User: What surface does this nanobody cover on its target, a phage gp6-like head-tail connector protein from Burkholderiales?

Target: MTTLQQAKDHLRVDGDDEDTLIGSMIDAATQAALDYLNLDAIPDPVPAPVEAAILLQVGDLYANREAGGDKQYFTNETYRRLLDPYREMGV

Starting nanobody: QVQLVESGGGSVQAGGSLRLSCAASGSISSFNYTGWYRQAPGKQRELVAAIFQYGVTRYADFVKGRFTISRDNAKNTVYLQMNSLKPEDTAVYYCKAYTYDFSSGGRVDHYWGQGTQVTVSS

Structure prediction before any mutation:
Amino acid sequence: MTTLQQAKDHLRVDGDDEDTLIGSMIDAATQAALDYLNLDAIPDPVPAPVEAAILLQVGDLYANREAGGDKQYFTNETYRRLLDPYREMGV
Amino acid sequence: QVQLVESGGGSVQAGGSLRLSCAASGSISSFNYTGWYRQAPGKQRELVAAIFQYGVTRYADFVKGRFTISRDNAKNTVYLQMNSLKPEDTAVYYCKAYTYDFSSGGRVDHYWGQGTQVTVSS
Repeated sequence: MTTLQQAKDHLRVDGDDEDTLIGSMIDAATQAALDYLNLDAIPDPVPAPVEAAILLQVGDLYANREAGGDKQYFTNETYRRLLDPYREMGV
Repeated sequence: QVQLVESGGGSVQAGGSLRLSCAASGSISSFNYTGWYRQAPGKQRELVAAIFQYGVTRYADFVKGRFTISRDNAKNTVYLQMNSLKPEDTAVYYCKAYTYDFSSGGRVDHYWGQGTQVTVSS
């Protein structure tokens, strides 16, 4: 199952009409997670909380896809709690 | 099976330009992430630029608009256009790609190219 299909399952989206839009949301959520974690690449294996944070952000972006407003996380505190254990701190 | 082949490296004068190519071959025709990294002697490998599967790009701060990453899906090739080159850009440049699938236990498959030398003379 592709990452796109996992996101579509998470969103309960059928059909392919929004594939490019949802794909760009996956990219954006993944980039945001890497930036927050201060990492250059997704950890191997991908920690379940990191996967959850990425999908949570995709869900938030998708829910707000028509609003045109500022980006906001569905829950900022939940996102941080999922990711904080995996952050690379500066030396 | 899957191979990444870098090309386009070489020697150039400061202020010059080079275009690096990373061509993918084998059974995988798309990656979730393709990135360019560089390593100068005695330094750690560092990200230069990356492009995600659906076109989102990421650049290191030192790039400062001088480099552009792009992808040609028909050729299965990712490019790094490097303009306004400085001696500090001298390094071996590596192409890295990976795939991940959340449903596969979070496994990430990594692919590296062999590296291509970029040398910038003052």

Reply: It covers a patch of helices and loops. CDR2 lies along the target helix bearing Asp27 and Gln31, while CDR3 reaches the target's N-terminus, its Asp40–Val46 loop and the helix bearing Glu51. Numbering is sequential along each chain. All structures and binding outcomes here are computed, with no experiment behind them.

User: Starting from that nanobody, what does Y33T/S103K/R107S do? Its Ser103 hydrogen-bonds to target Gln6, while Tyr33 and Arg107 graze target Asp40 and Asp44.

Reply: Predicted binding is much weaker, and no reliable pose emerges. Lysine may be too long for position 103, but the three effects cannot be separated.

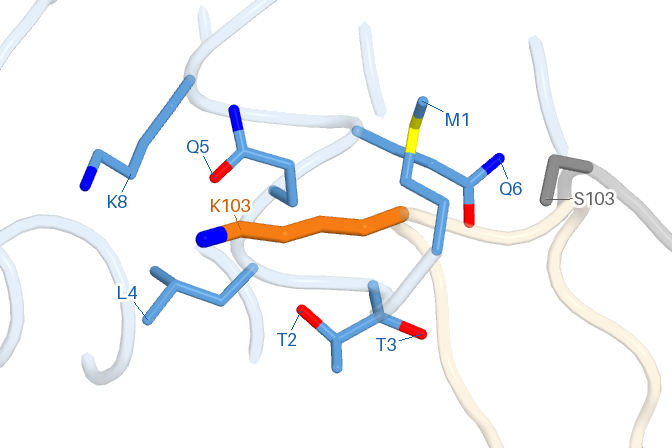
S103K overlaid on the earlier pose near target Gln6, with the old side chain gray, the new one orange and target residues blue. Dashes in these pictures mark polar contacts in a single prediction; the text follows the consensus of the predictions, so the two can differ.

User: And Y54N/R58W/F102V? Binder Tyr54 rests on target Leu4, Gly23 and Asp27, Arg58 pairs with target Asp35, and Phe102 contacts target Thr3, Gln6, Glu51, Ile54 and Leu55.

Reply: The modelled interaction gets far weaker, without a dependable pose. Giving up two aromatic rings and a salt bridge probably costs too much.

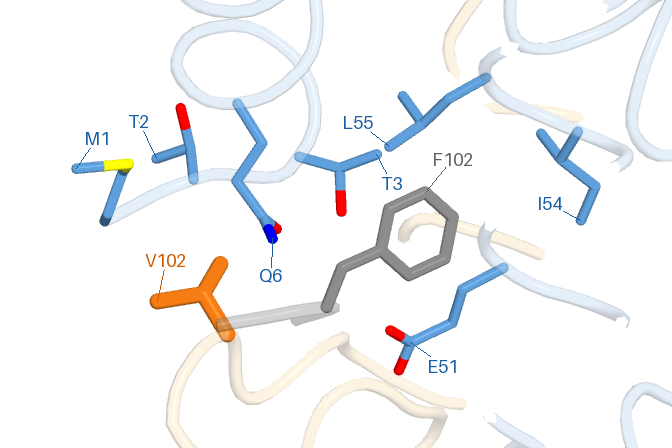
F102V overlaid on the earlier pose, beside target Glu51, Ile54 and Leu55.

User: Y54R/Y100E/D101G changes Tyr54 too. Binder Tyr100 contacts target Thr3, Thr30 and Ile42, and Asp101 skims the target's N-terminus.

Reply: Predicted affinity decreases sharply, and the placement is uncertain. Charged side chains may be poor substitutes for rings lying against leucine and isoleucine.

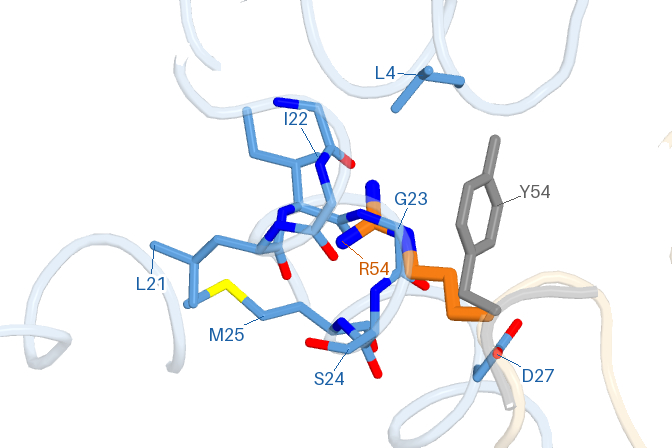
Y54R overlaid on the earlier pose, near target Leu4, Gly23 and Asp27.

User: What about Y54N/S103G/V108I? Besides Tyr54 and Ser103, it changes Val108, which lies against target Asp44 and bonds to it through the backbone.

Reply: This variant is expected to be a much weaker binder, with no trustworthy pose. Losing the Tyr54 ring is a recurring suspect, though never tested alone.

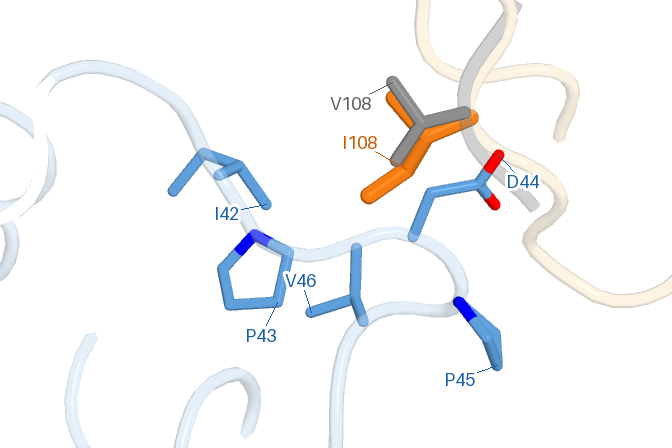
V108I overlaid on the earlier pose, beside target Asp44.

User: What does Y33K do, given that Tyr33 only brushes target Asp40?

Reply: Predicted binding is stronger, making this the current lead. Lys33 forms a salt bridge with target Asp40 and a hydrogen bond to its backbone, so the gain likely comes from replacing a marginal ring with a complementary charge. Binder Gln53 also gains a backbone bond to target Asp27, while Tyr100 loses one to target Thr3.

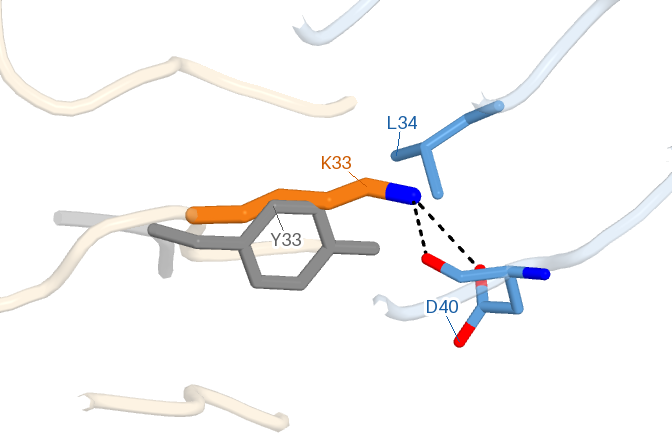
Y33K beside target Leu34 and Asp40.

User: On that lead, how does G55Y/V56I/Y98R fare? Gly55 and Val56 make backbone hydrogen bonds to target Asp27, and Tyr98 sits against target Ala41.

Reply: The modelled interaction gets much weaker and yields no clear pose. Added bulk could distort the CDR2 turn around target Asp27, or arginine could suit the nonpolar Ala41 contact poorly.

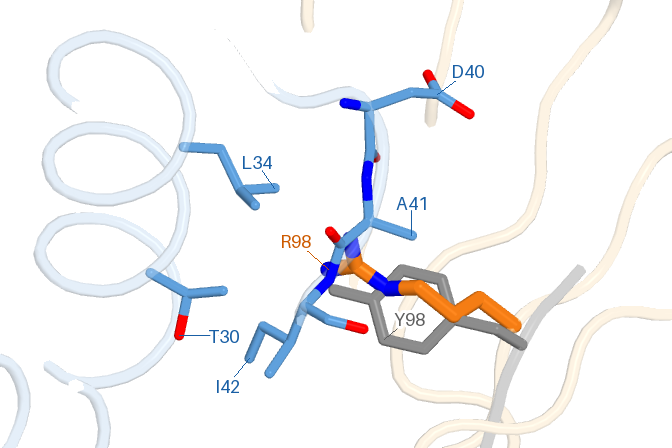
Y98R overlaid on the earlier pose, near target Asp40, Ala41 and Ile42.

User: And V56Y/Y100L/D101P? Val56 lies on target Asp27, Tyr100 now on target Ile42 and Val46, and Asp101 just reaches target Met1.

Reply: Predicted affinity drops steeply, leaving the binding mode unresolved. Leucine offers less surface than tyrosine and proline restricts the loop, so several causes are plausible.

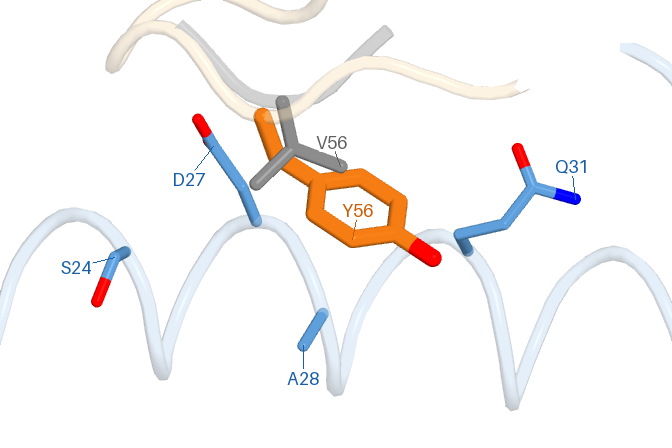
V56Y near target Asp27 and Gln31.

User: How about Y54N/Y100L/R107H? The two tyrosines cover target Gly23, Ile26, Asp27, Ile42 and Val46, whereas Arg107 hardly meets target Asp44.

Reply: A far weaker binder is expected, again lacking a reliable pose. Shrinking both tyrosines probably removes packing from two CDRs at once.

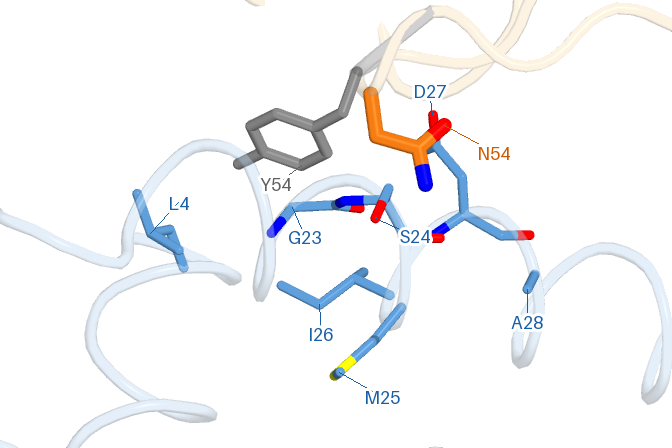
Y54N overlaid on the earlier pose, near target Gly23, Ile26 and Asp27.

User: What happens with G106S? Gly106 shares a main-chain hydrogen bond with target Val46.

Reply: Predicted binding is essentially unchanged, so the current lead stays. Ser106 keeps that bond, which needs no side chain. Binder Tyr98 picks up contacts with target Asp40, to no evident benefit.

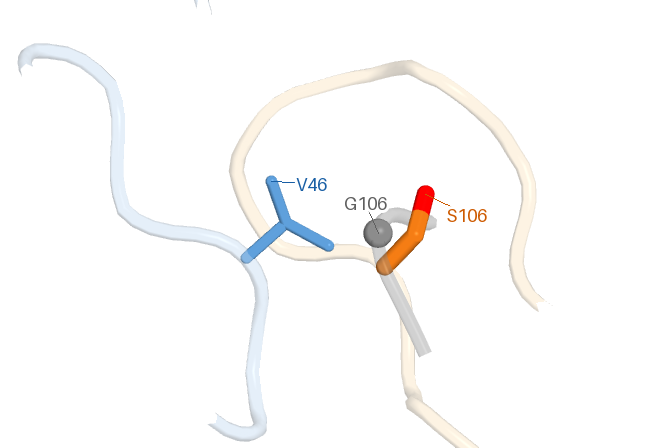
G106S next to target Val46.

User: And D101P/F102W/G106S? Asp101 grazes target Met1, Phe102 here touches target Gln6 and Glu51, and Gly106 bonds to target Val46.

Reply: The modelled interaction gets weaker. Pro101 has no consistent contact, Trp102 lies against target Met1, Thr2, Glu51 and Ile54, and Ser106 retains its bond. Since G106S alone is neutral, the rigid proline or the larger ring is the likelier cause.

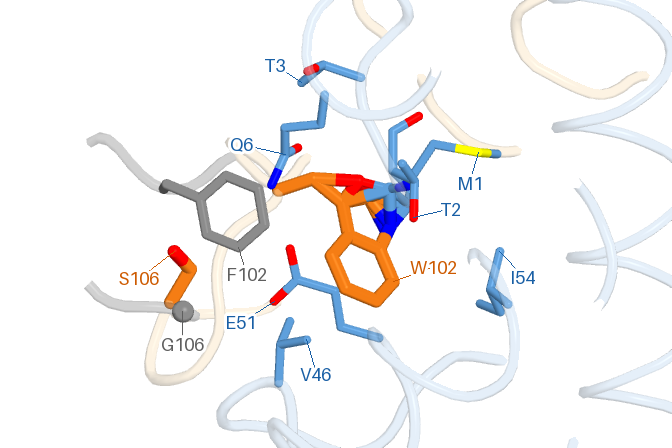
F102W and G106S near target Met1, Val46 and Glu51, with the old binder overlaid on the new pose.

User: What about R58K/Y98W/Y100E? Arg58 touches target Gln31 and pairs with Asp35, Tyr98 meets target Ala41, and Tyr100 covers target Ile42 and Val46.

Reply: Predicted affinity decreases greatly, and no pose is convincing. Glutamate would bring negative charge to a hydrophobic patch in an acidic loop, and tryptophan may crowd target Ala41.

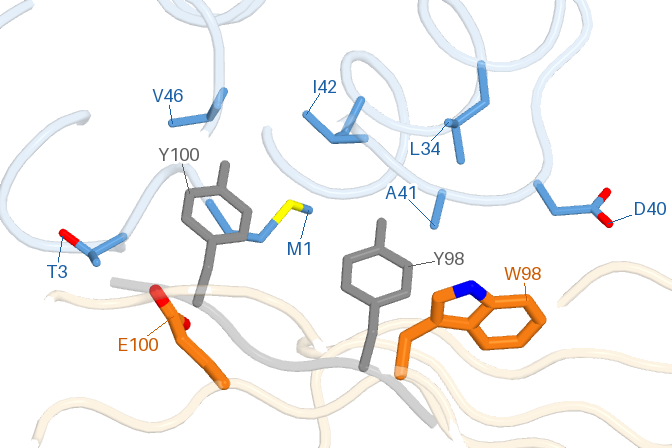
Y98W and Y100E near target Ala41, Ile42 and Val46.

User: R58K/Y98I/S103G changes the same Arg58 and Tyr98, plus Ser103, which now has no lasting target contact.

Reply: This is expected to be a stronger binder and becomes the current lead. Lys58 preserves the salt bridge to target Asp35, and Ile98 still meets target Ala41. Gly103 gains a backbone bond to target Glu51, and Phe102 reaches target Val46. Glycine may let the loop settle closer, but no mutation can take sole credit. R58K and S103G also appear in much weaker predicted binders, so their partners matter.

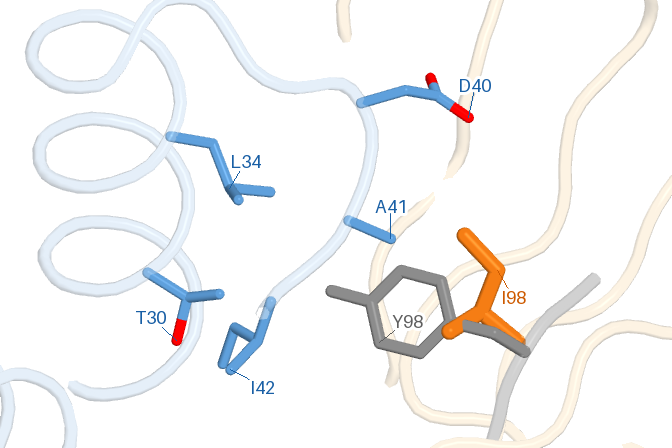
Y98I near target Ala41 and Ile42.

User: From there, what does D101R/G106S/D109Y do? Asp101 rests on target Met1, Gly106 bonds to target Val46, and Asp109 makes no regular contact.

Reply: Predicted affinity increases, so this takes over as the current lead. Arg101 stays on target Met1, Ser106 adds packing against target Val46, and Tyr109 forms no steady contact. Binder Phe102 gains a main-chain bond with target Met1, and Arg107 packs against target Asp44. Removing two negative charges may help against this acidic surface, though the contributions are not isolated.

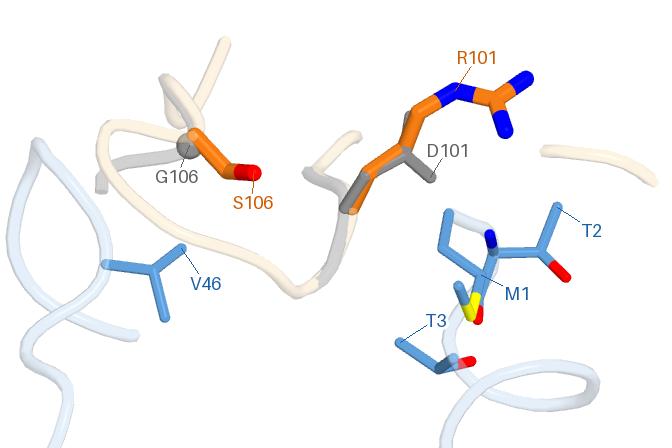
G106S and D101R near target Met1 and Val46.

User: And R107N? In this lead, Arg107 forms a salt bridge with target Asp44.

Reply: The modelled interaction is about as strong as before, and the lead is retained. Asn107 only skims target Asp44 and Pro45, suggesting that the salt bridge adds little.

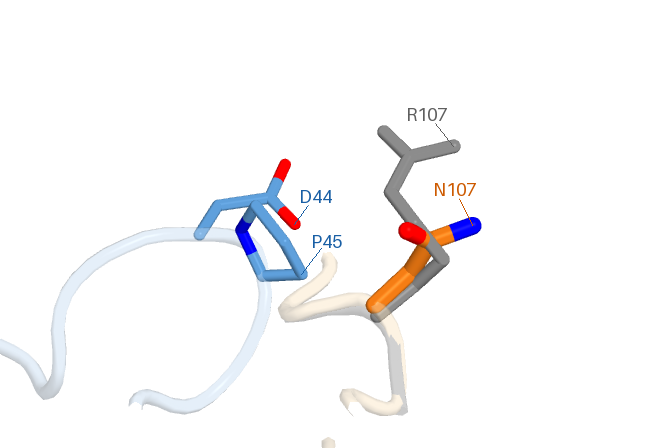
R107N beside target Asp44 and Pro45.

User: What of K33R/Y54W/T57S? Lys33 pairs with target Asp40, Tyr54 lies on target Leu4, Gly23 and Asp27, and Thr57 brushes target Gln31.

Reply: Predicted binding is far weaker, with no credible pose. Each mutation preserves the general chemistry, so side-chain shape may matter at one or more of these positions.

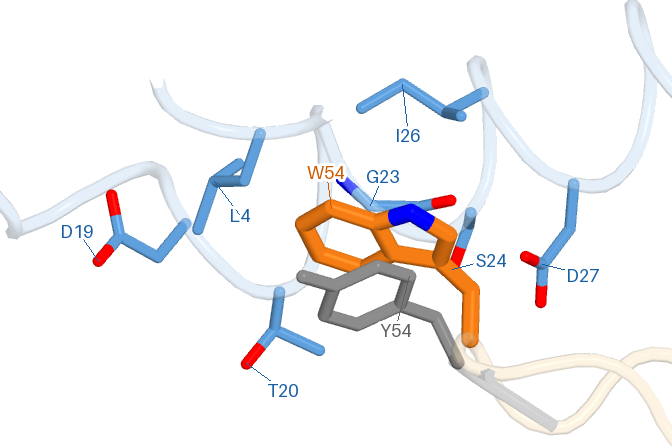
Y54W overlaid on the earlier pose, near target Leu4, Gly23 and Asp27.

User: How does V56Y/G103Y/R107L fare? Val56, Gly103 and Arg107 engage target Asp27, Glu51 and Asp44, respectively.

Reply: Predicted affinity decreases substantially. Tyr56 keeps its hold on target Asp27 and adds Gln31, but Tyr103 loses the bond to target Glu51, and Leu107 scarcely reaches the target. Binder residues 100–102 lose contacts with target Met1 and Thr3, while Ser104 and Gly105 gain others. A bulky residue at 103 plausibly displaces the loop.

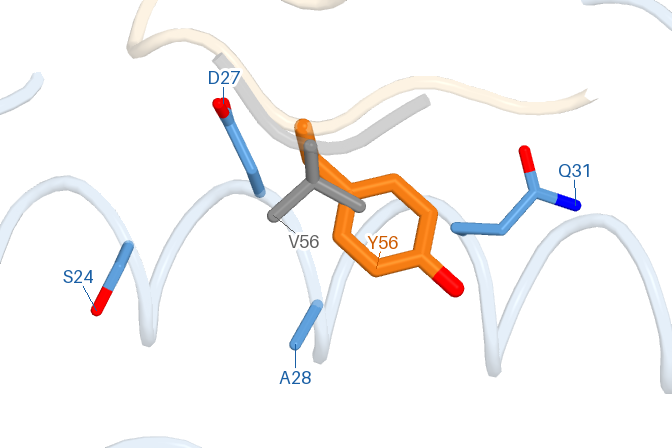
V56Y beside target Asp27 and Gln31.

User: And Y54V/I98N/S106R? Tyr54 covers target Leu4, Gly23 and Asp27, Ile98 touches target Ala41, and Ser106 sits against target Val46.

Reply: The variant is expected to be a much weaker binder, and its placement is unreliable. Lost hydrophobic packing at 54 and 98, or crowding at 106, could be responsible.

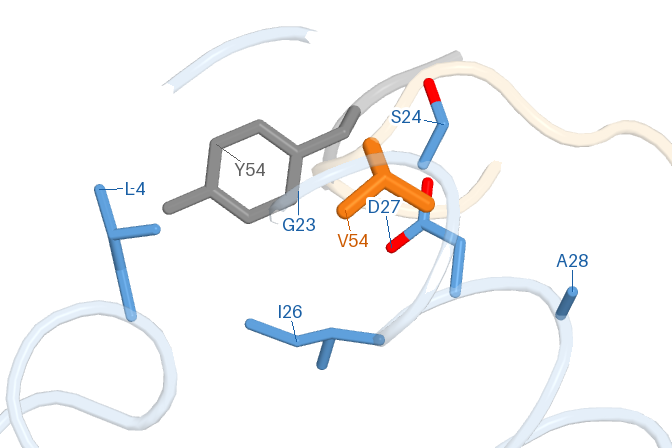
Y54V overlaid on the earlier pose, near target Leu4, Gly23 and Asp27.

User: Which design is best overall, and what does this target want?

Reply: The best carries Y33K/R58K/Y98I/D101R/S103G/G106S/D109Y. Its modelled interface is confident, and predicted binding is much stronger than at the start.

Final nanobody: QVQLVESGGGSVQAGGSLRLSCAASGSISSFNKTGWYRQAPGKQRELVAAIFQYGVTKYADFVKGRFTISRDNAKNTVYLQMNSLKPEDTAVYYCKAITYRFGSGSRVYHYWGQGTQVTVSS

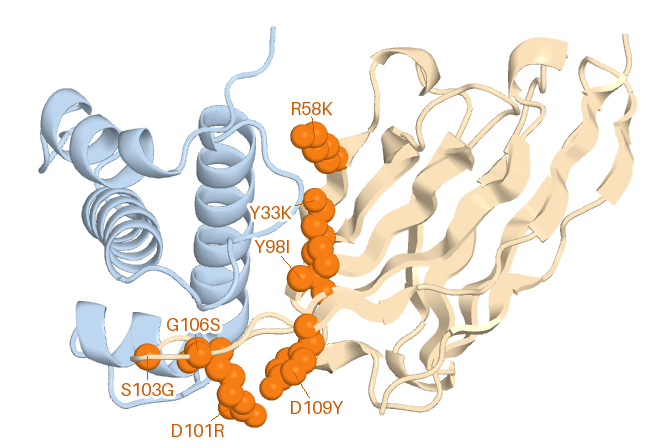
The whole final complex, with the target pale blue, the binder pale orange and side chains that differ from the start as orange spheres.

The predictions favor positive charges facing the target's aspartates: binder Lys33 and Lys96 at Asp40, and Lys58 at Asp35. Charge at binder position 107 appears optional.

They also favor keeping the binder's aromatic core: Phe52 and Tyr54 along the target's Asp27 helix, Tyr100 over target Ile42 and Val46, and Phe102 against target Ile54 and Leu55. Every variant replacing Tyr54, Tyr100 or Phe102 has weaker predicted binding, though each carries other mutations too.

Binder residues 53–56 hold target Asp27 through their backbone, while nonpolar Ile98 and small Gly103 and Ser106 fit beside target Ala41, Glu51 and Val46. With the same caveat about combined mutations, the predictions argue against added bulk at binder positions 55, 56 and 103, proline at 101 and negative charge at 100.